# Shaping a minibinder against a phosphotyrosine protein phosphatase domain

The target, a phosphotyrosine protein phosphatase I domain-containing protein from a Candidatus Helarchaeota archaeon: MEPILQNIKNNGQKTLYLFFICSGNICRSPMAEILCEQILEREPLPYFEAVIVKSGAVVYHWTGSMDNYAETVLKKYYDVPQTRLNQFNSYHIDRDPTRCQEADFIITMEAFHVRHIPPQFRSKTFTLCELATGTIRDVDDPYGGNLATYKTTAEEIYNYLQLFLNKLRNEIIK

The starting minibinder, 72 residues long: NSDEDRETARHIRKFIRKIRRRLAREQREARRRARRGGSEERRRQREAGRRERQRIRRLLRAAQEQLREILQ

Backbone model:
Amino acid sequence: MEPILQNIKNNGQKTLYLFFICSGNICRSPMAEILCEQILEREPLPYFEAVIVKSGAVVYHWTGSMDNYAETVLKKYYDVPQTRLNQFNSYHIDRDPTRCQEADFIITMEAFHVRHIPPQFRSKTFTLCELATGTIRDVDDPYGGNLATYKTTAEEIYNYLQLFLNKLRNEIIK
Amino acid sequence: NSDEDRETARHIRKFIRKIRRRLAREQREARRRARRGGSEERRRQREAGRRERQRIRRLLRAAQEQLREILQ
Repeated sequence: MEPILQNIKNNGQKTLYLFFICSGNICRSPMAEILCEQILEREPLPYFEAVIVKSGAVVYHWTGSMDNYAETVLKKYYDVPQTRLNQFNSYHIDRDPTRCQEADFIITMEAFHVRHIPPQFRSKTFTLCELATGTIRDVDDPYGGNLATYKTTAEEIYNYLQLFLNKLRNEIIK
Repeated sequence: NSDEDRETARHIRKFIRKIRRRLAREQREARRRARRGGSEERRRQREAGRRERQRIRRLLRAAQEQLREILQ
């Protein structure tokens, strides 16, 4: 994290680009994208004039909306408006390298996903838990579980995002 | 390379098992809703459930096809 932030500072860069990754862009990375937006609305990163938040898949070629339980969790427990949920469409990095190229941080849910990121982008690729806590632990795929499973996964992602964004806020001003 | 393909295939097989588990849950819920009878709200829930099961079946087919392609 620190070398990337130092380059951002040295270049006078005022736009931050966060790119969240999971296997299918159906459950975890869509929730990470939207929860990150929610946190940033309440607790901005004052150093930056803009923060771009996107998500994508590295394994499954699915296109469309996120999973129904993920939408329900975001709507019911995080007050995300249906209009925001309707705007979401899945994305896969194999179709277009632009998000990987432009991202400052590529943030994966699992260590497995890092190995699927093209080698030229791996120096800016981290697991979410690593950025949040400094340790490596996967955010498990909730697919196939019930609504409570998705709620627990969303809580884990939300807590890691708060830790990560707080660290980033403190490190960029040093 | 074949090691990365084998790892990806293993992950897709796990995902296929998860998709099947999710489909089984949706089918059980559909049977439960049918026993409750037919208010207008319950009728809308049944229609939404049918659309979701169709979506899950499409996902299953896509995952199976991707697995087949990797194993070629």

The site on the target includes a loop from V59 to T63, a nearby patch from D67 to Y69, a loop from D141 to N146, and a helix bearing F112. The binder meets it with two helices.

All structures here are computer predictions, and every outcome is calculated from the modelled interface rather than measured. Each round mutates the parent, meaning the best design so far, and is compared with it.

## Along the two helices

Q: What do E7G, F15Y and R55V do together?

A: The modelled interaction gets weaker, and the parent stays. G7 gives up a salt bridge to the target's R115 and most of the contact with F112. Y15 keeps phenylalanine's partners, the target's Y60 and Y143, while V55 still rests on the target's W62. Glycine may loosen the helix, or the added hydroxyl may fit poorly, but the effects cannot be separated.

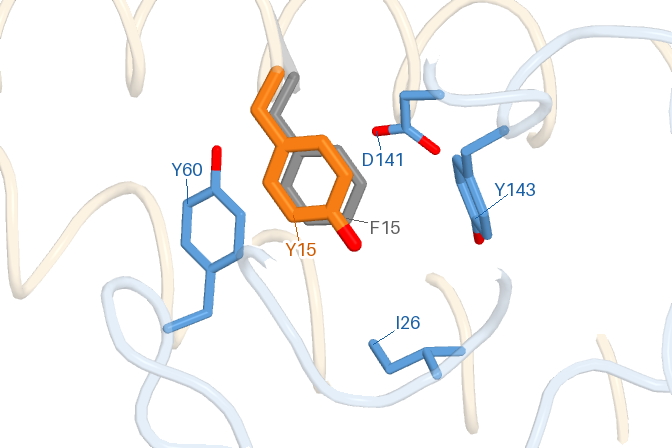
F15Y near the target's I26, Y60, D141 and Y143, with the old side chain gray, the new one orange and target residues blue. Dashes in these pictures mark polar contacts in a single prediction; only those that persist from model to model count as bonds in the text.

Q: How does the design respond to I12W, R22Y and E26N?

A: They are predicted to destabilize the complex greatly and are dropped. W12 spreads from the target's Y60 onto V59 and F112. Y22 loses arginine's salt bridge to the target's D67 and hydrogen bond to Y150, and N26 gives up a faint contact. The binder shifts, pulling its F15 off the target's Y143. Tryptophan's bulk could be responsible, though it is not tested alone.

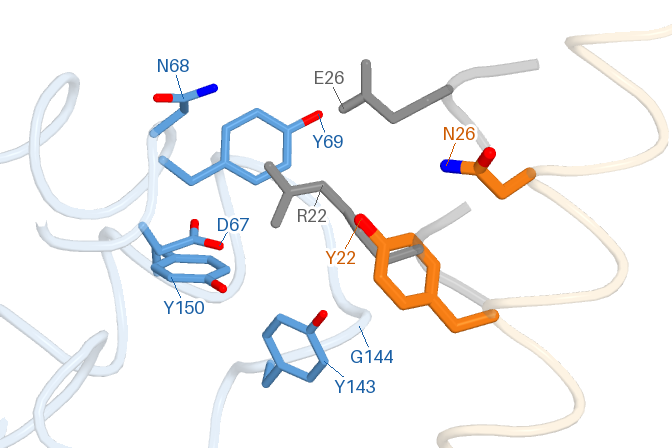
R22Y and E26N near the target's D67, N68, Y69 and Y143.

Q: What follows from H11Y, E52Q and R55N?

A: The modelled interaction gets stronger, and this design becomes the parent. Where H11 only leans on the target's F112, Y11 also hydrogen-bonds to S23, E110 and H113. Q52 removes a negative charge near the target's D67 and gains a hydrogen bond to N68, while N55 stays against W62. Both the new bonds and the relieved repulsion plausibly help.

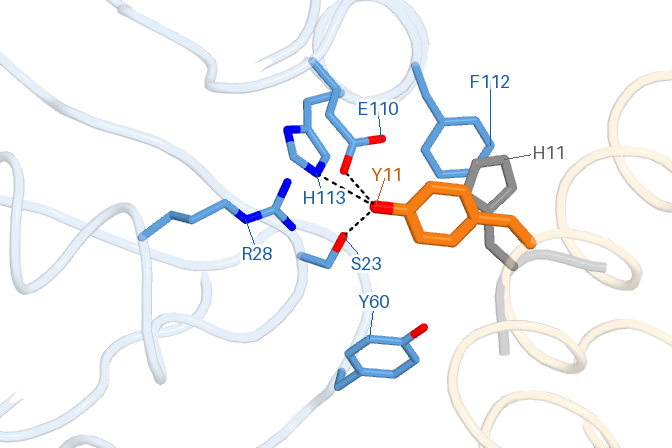
H11Y among the target's S23, E110, F112 and H113.

## Helix 1 and its neighbours on the target

Q: What is the effect of I12T?

A: The score is about level, so the parent is kept. Isoleucine touches the target's V59 and Y60, whereas threonine reaches only Y60. This position apparently tolerates a smaller, more polar side chain.

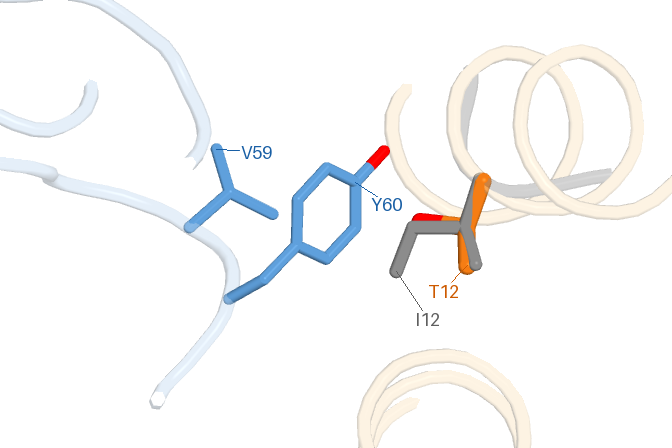
I12T beside the target's V59 and Y60.

Q: How do F15H, K18L and R25Y fare?

A: The variant is inferior by the score and is set aside. H15 forms hydrogen bonds to the target's Y60 and D141 but loses phenylalanine's contact with Y143. L18 and Y25 give up backbone hydrogen bonds to the target's D141, G144 and G145, and hardly reach the surface. The new bonds seem not to repay this combined loss of hold on the loop.

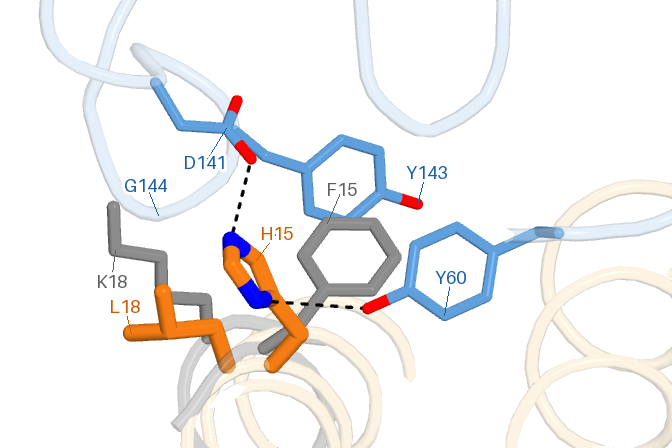
F15H and K18L near the target's Y60, D141, Y143 and G144.

Q: What happens with R22K?

A: Predicted stability barely moves, and R22 stays. Lysine keeps the salt bridge to the target's D67 and the contact with Y143, trading contact with Y69 for a hydrogen bond to N68. Either long, positive side chain appears to serve.

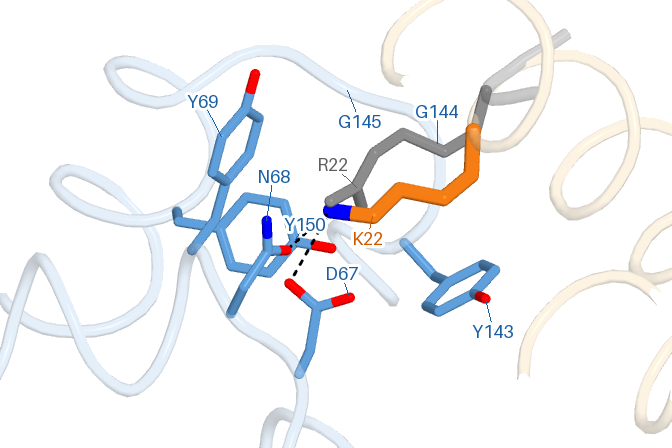
R22K near the target's D67, N68, Y69 and Y143.

Q: And with R21M?

A: The modelled interaction is essentially unchanged, as is the parent. Neither side chain makes lasting contact with the target, which probably explains the indifference.

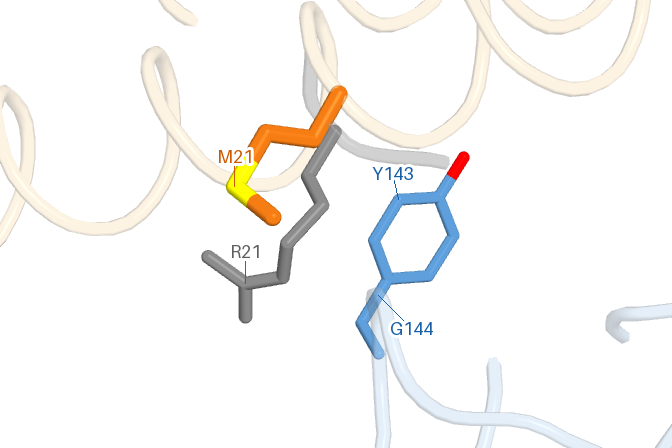
R21M with the target's Y143 and G144.

Q: Where does Y11R leave the design?

A: It roughly ties by the score, and Y11 is retained. Arginine replaces tyrosine's hydrogen bonds to the target's S23, E110 and H113 with a salt bridge to E110, and still lies against F112. Reaching E110 while covering F112 may matter more than having a ring.

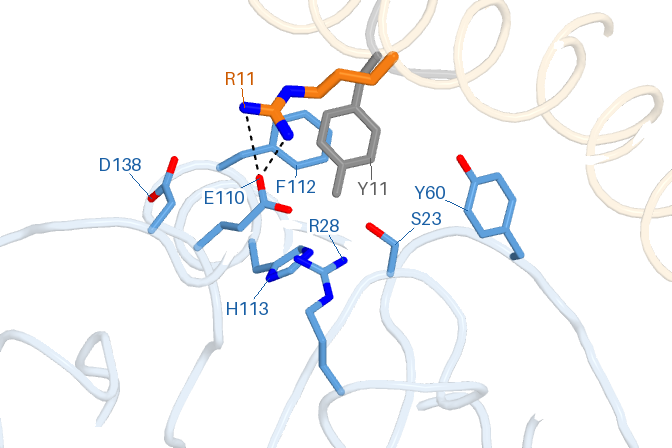
Y11R among the target's S23, E110, F112 and H113.

## Helix 2 and the W62 loop

Q: What does A62I do?

A: It is predicted to stabilize the complex and joins the parent. Alanine only grazes the target's H61, while isoleucine nestles against Y60, H61 and W62. The binder's Q66 also regains a hydrogen bond to the target's V59 backbone. As the sole mutation, A62I earns the credit, probably by filling space beside these rings with a nonpolar side chain.

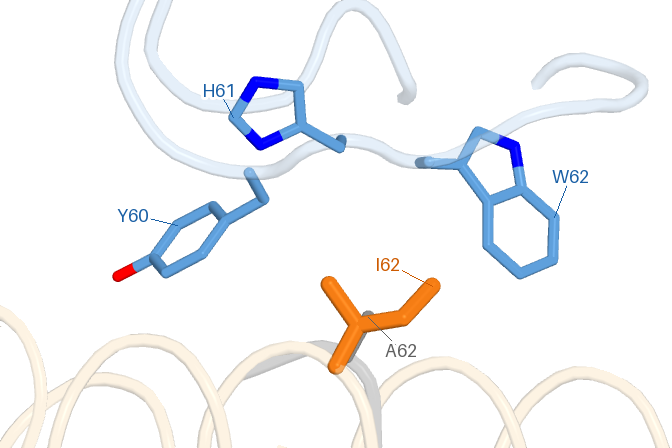
A62I beside the target's Y60, H61 and W62.

Q: What comes of R21E, R58K and A63R?

A: The variant is far inferior by the score and is discarded. The prediction cannot place it reliably, so its contacts are unknown. In the parent, R58 lies on the target's W62 and hydrogen-bonds to T63, A63 sits against the target's Y60, and R21 only brushes G144. Lost bonds at 58 or crowding at 63 are possible causes, neither established.

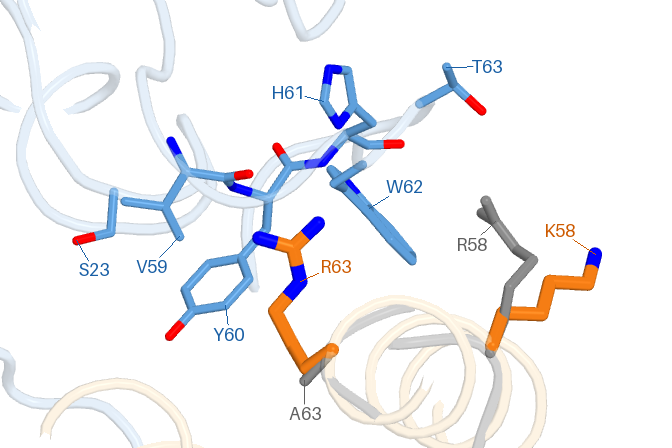
R58K and A63R, laid onto the parent's pose, near the target's loop from V59 to T63.

## Around F112 and the Y143 loop

Q: How do T8E, K18Q and E40A compare with the parent?

A: Predicted stability is much the same, so none is adopted. E8 keeps threonine's contact with the target's F112 and adds a hydrogen bond to H116. Q18 preserves lysine's bond to the target's D141 backbone and adds another to that of Y143. Position 40 stays out of contact. Extra hydrogen bonds need not bring a gain, perhaps because water satisfies these groups equally well.

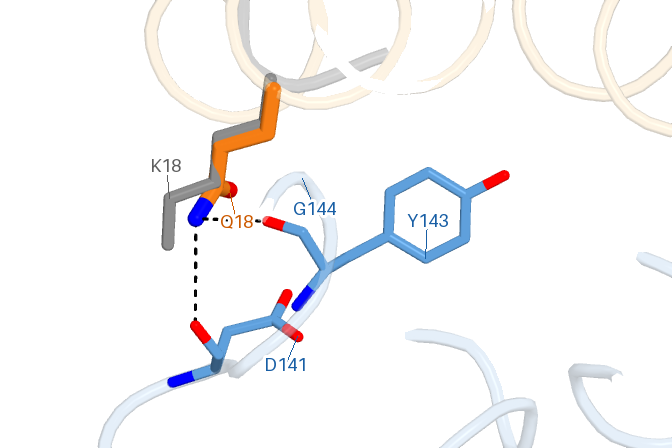
K18Q beside the target's D141, Y143 and G144.

Q: What about T8E with I19V and R51Q?

A: The score shows no real difference, and the parent stands. E8 again reaches the target's H116, V19 touches Y143 as isoleucine does, and position 51 has no stable partner either way. The contacts are largely conserved, which fits the tie.

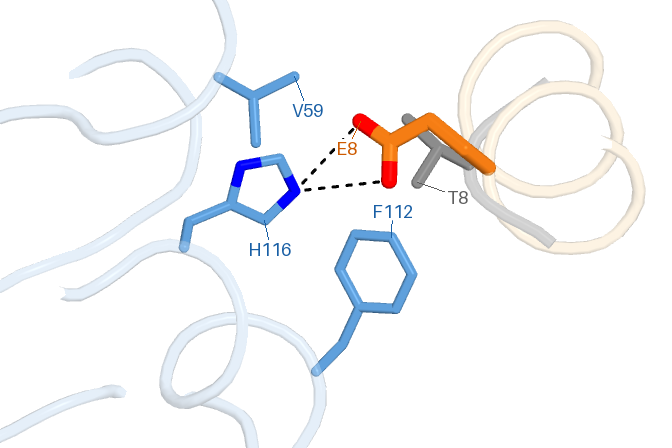
T8E near the target's V59, F112 and H116.

Q: What does K18Q do alone?

A: The modelled interaction holds steady, and K18 remains. Glutamine still lies on the target's Y143, but bonds to that residue's backbone instead of D141's. A positive charge seems unnecessary here.

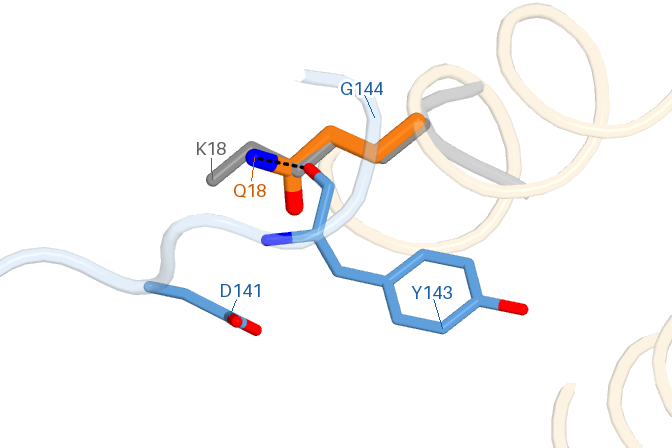
K18Q with the target's D141, Y143 and G144.

Q: How does R25H fare?

A: It is neither superior nor inferior by the score and is not carried forward. Histidine loses arginine's hydrogen bonds to the target's G144 and G145 backbone and only skims Y69. Those bonds appear dispensable, which points suspicion for the earlier F15H, K18L and R25Y result toward positions 15 and 18.

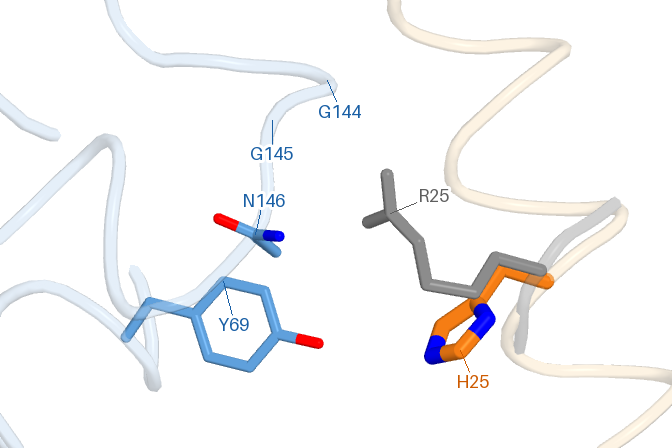
R25H near the target's Y69, G144, G145 and N146.

Q: What results from E7N, R22Y and L59M?

A: Predicted stability is about equal, leaving the parent in place. N7 loses the salt bridge to the target's R115. Y22 loses the links to the target's D67 and Y150, resting on Y143 and G144. M59 keeps leucine's contacts with the target's I26, W62 and Y143. The contacts do not explain why these losses cost so little, but the tie suggests that R22Y alone does not account for the large drop seen with I12W and E26N.

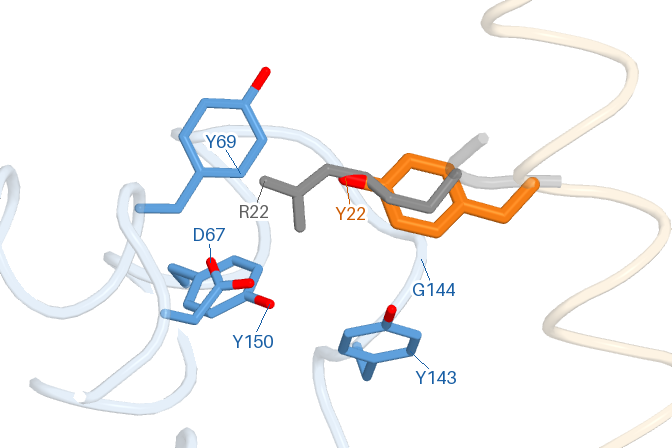
R22Y near the target's D67, Y69, Y143, G144 and Y150.

Q: What do E7I, K18R and R21F do?

A: The modelled interaction is no stronger or weaker to speak of, and the parent is kept. I7 stays against the target's F112 without the salt bridge to R115. R18 keeps the bond to the target's D141 backbone and adds one to Y143's, while F21, like arginine, scarcely reaches G144. Again the bridge from position 7 looks optional.

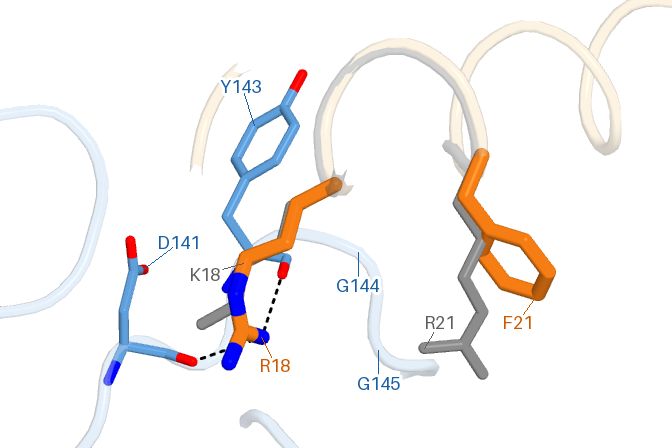
K18R and R21F along the target's D141, Y143, G144 and G145.

## The whole interface

The best design carries H11Y, E52Q, R55N and A62I. It is superior to the start by the score, and its interface is predicted with confidence.

Its sequence: NSDEDRETARYIRKFIRKIRRRLAREQREARRRARRGGSEERRRQREAGRRQRQNIRRLLRIAQEQLREILQ

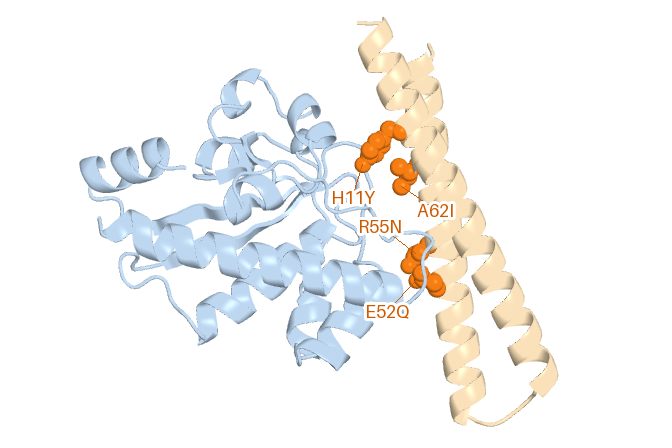
The final complex, with the target pale blue, the binder pale orange and side chains that differ from the start as orange spheres.

The predictions favor nonpolar side chains against the target's Y60, W62 and Y143. The binder's F15 spans the two tyrosines, leucine or methionine at 59 reaches W62 and Y143, and isoleucine at 62 supplies the only gain traced to a single mutation.

Around that core, they favor tyrosine or arginine at binder position 11, reaching the target's E110 and F112. Neutral glutamine at 52 appears preferable to an acid near the target's D67, though it arrives with other mutations. Position 18 accepts lysine, glutamine or arginine, all able to donate hydrogen bonds to the target's backbone. Positions 7, 21, 22 and 25 each tolerate substitution, even where salt bridges or hydrogen bonds are lost.

The predictions argue for caution about replacing F15, putting tryptophan at 12, or disturbing R58 and A63. Each of these occurs only in inferior variants with several mutations, so their individual costs remain uncertain.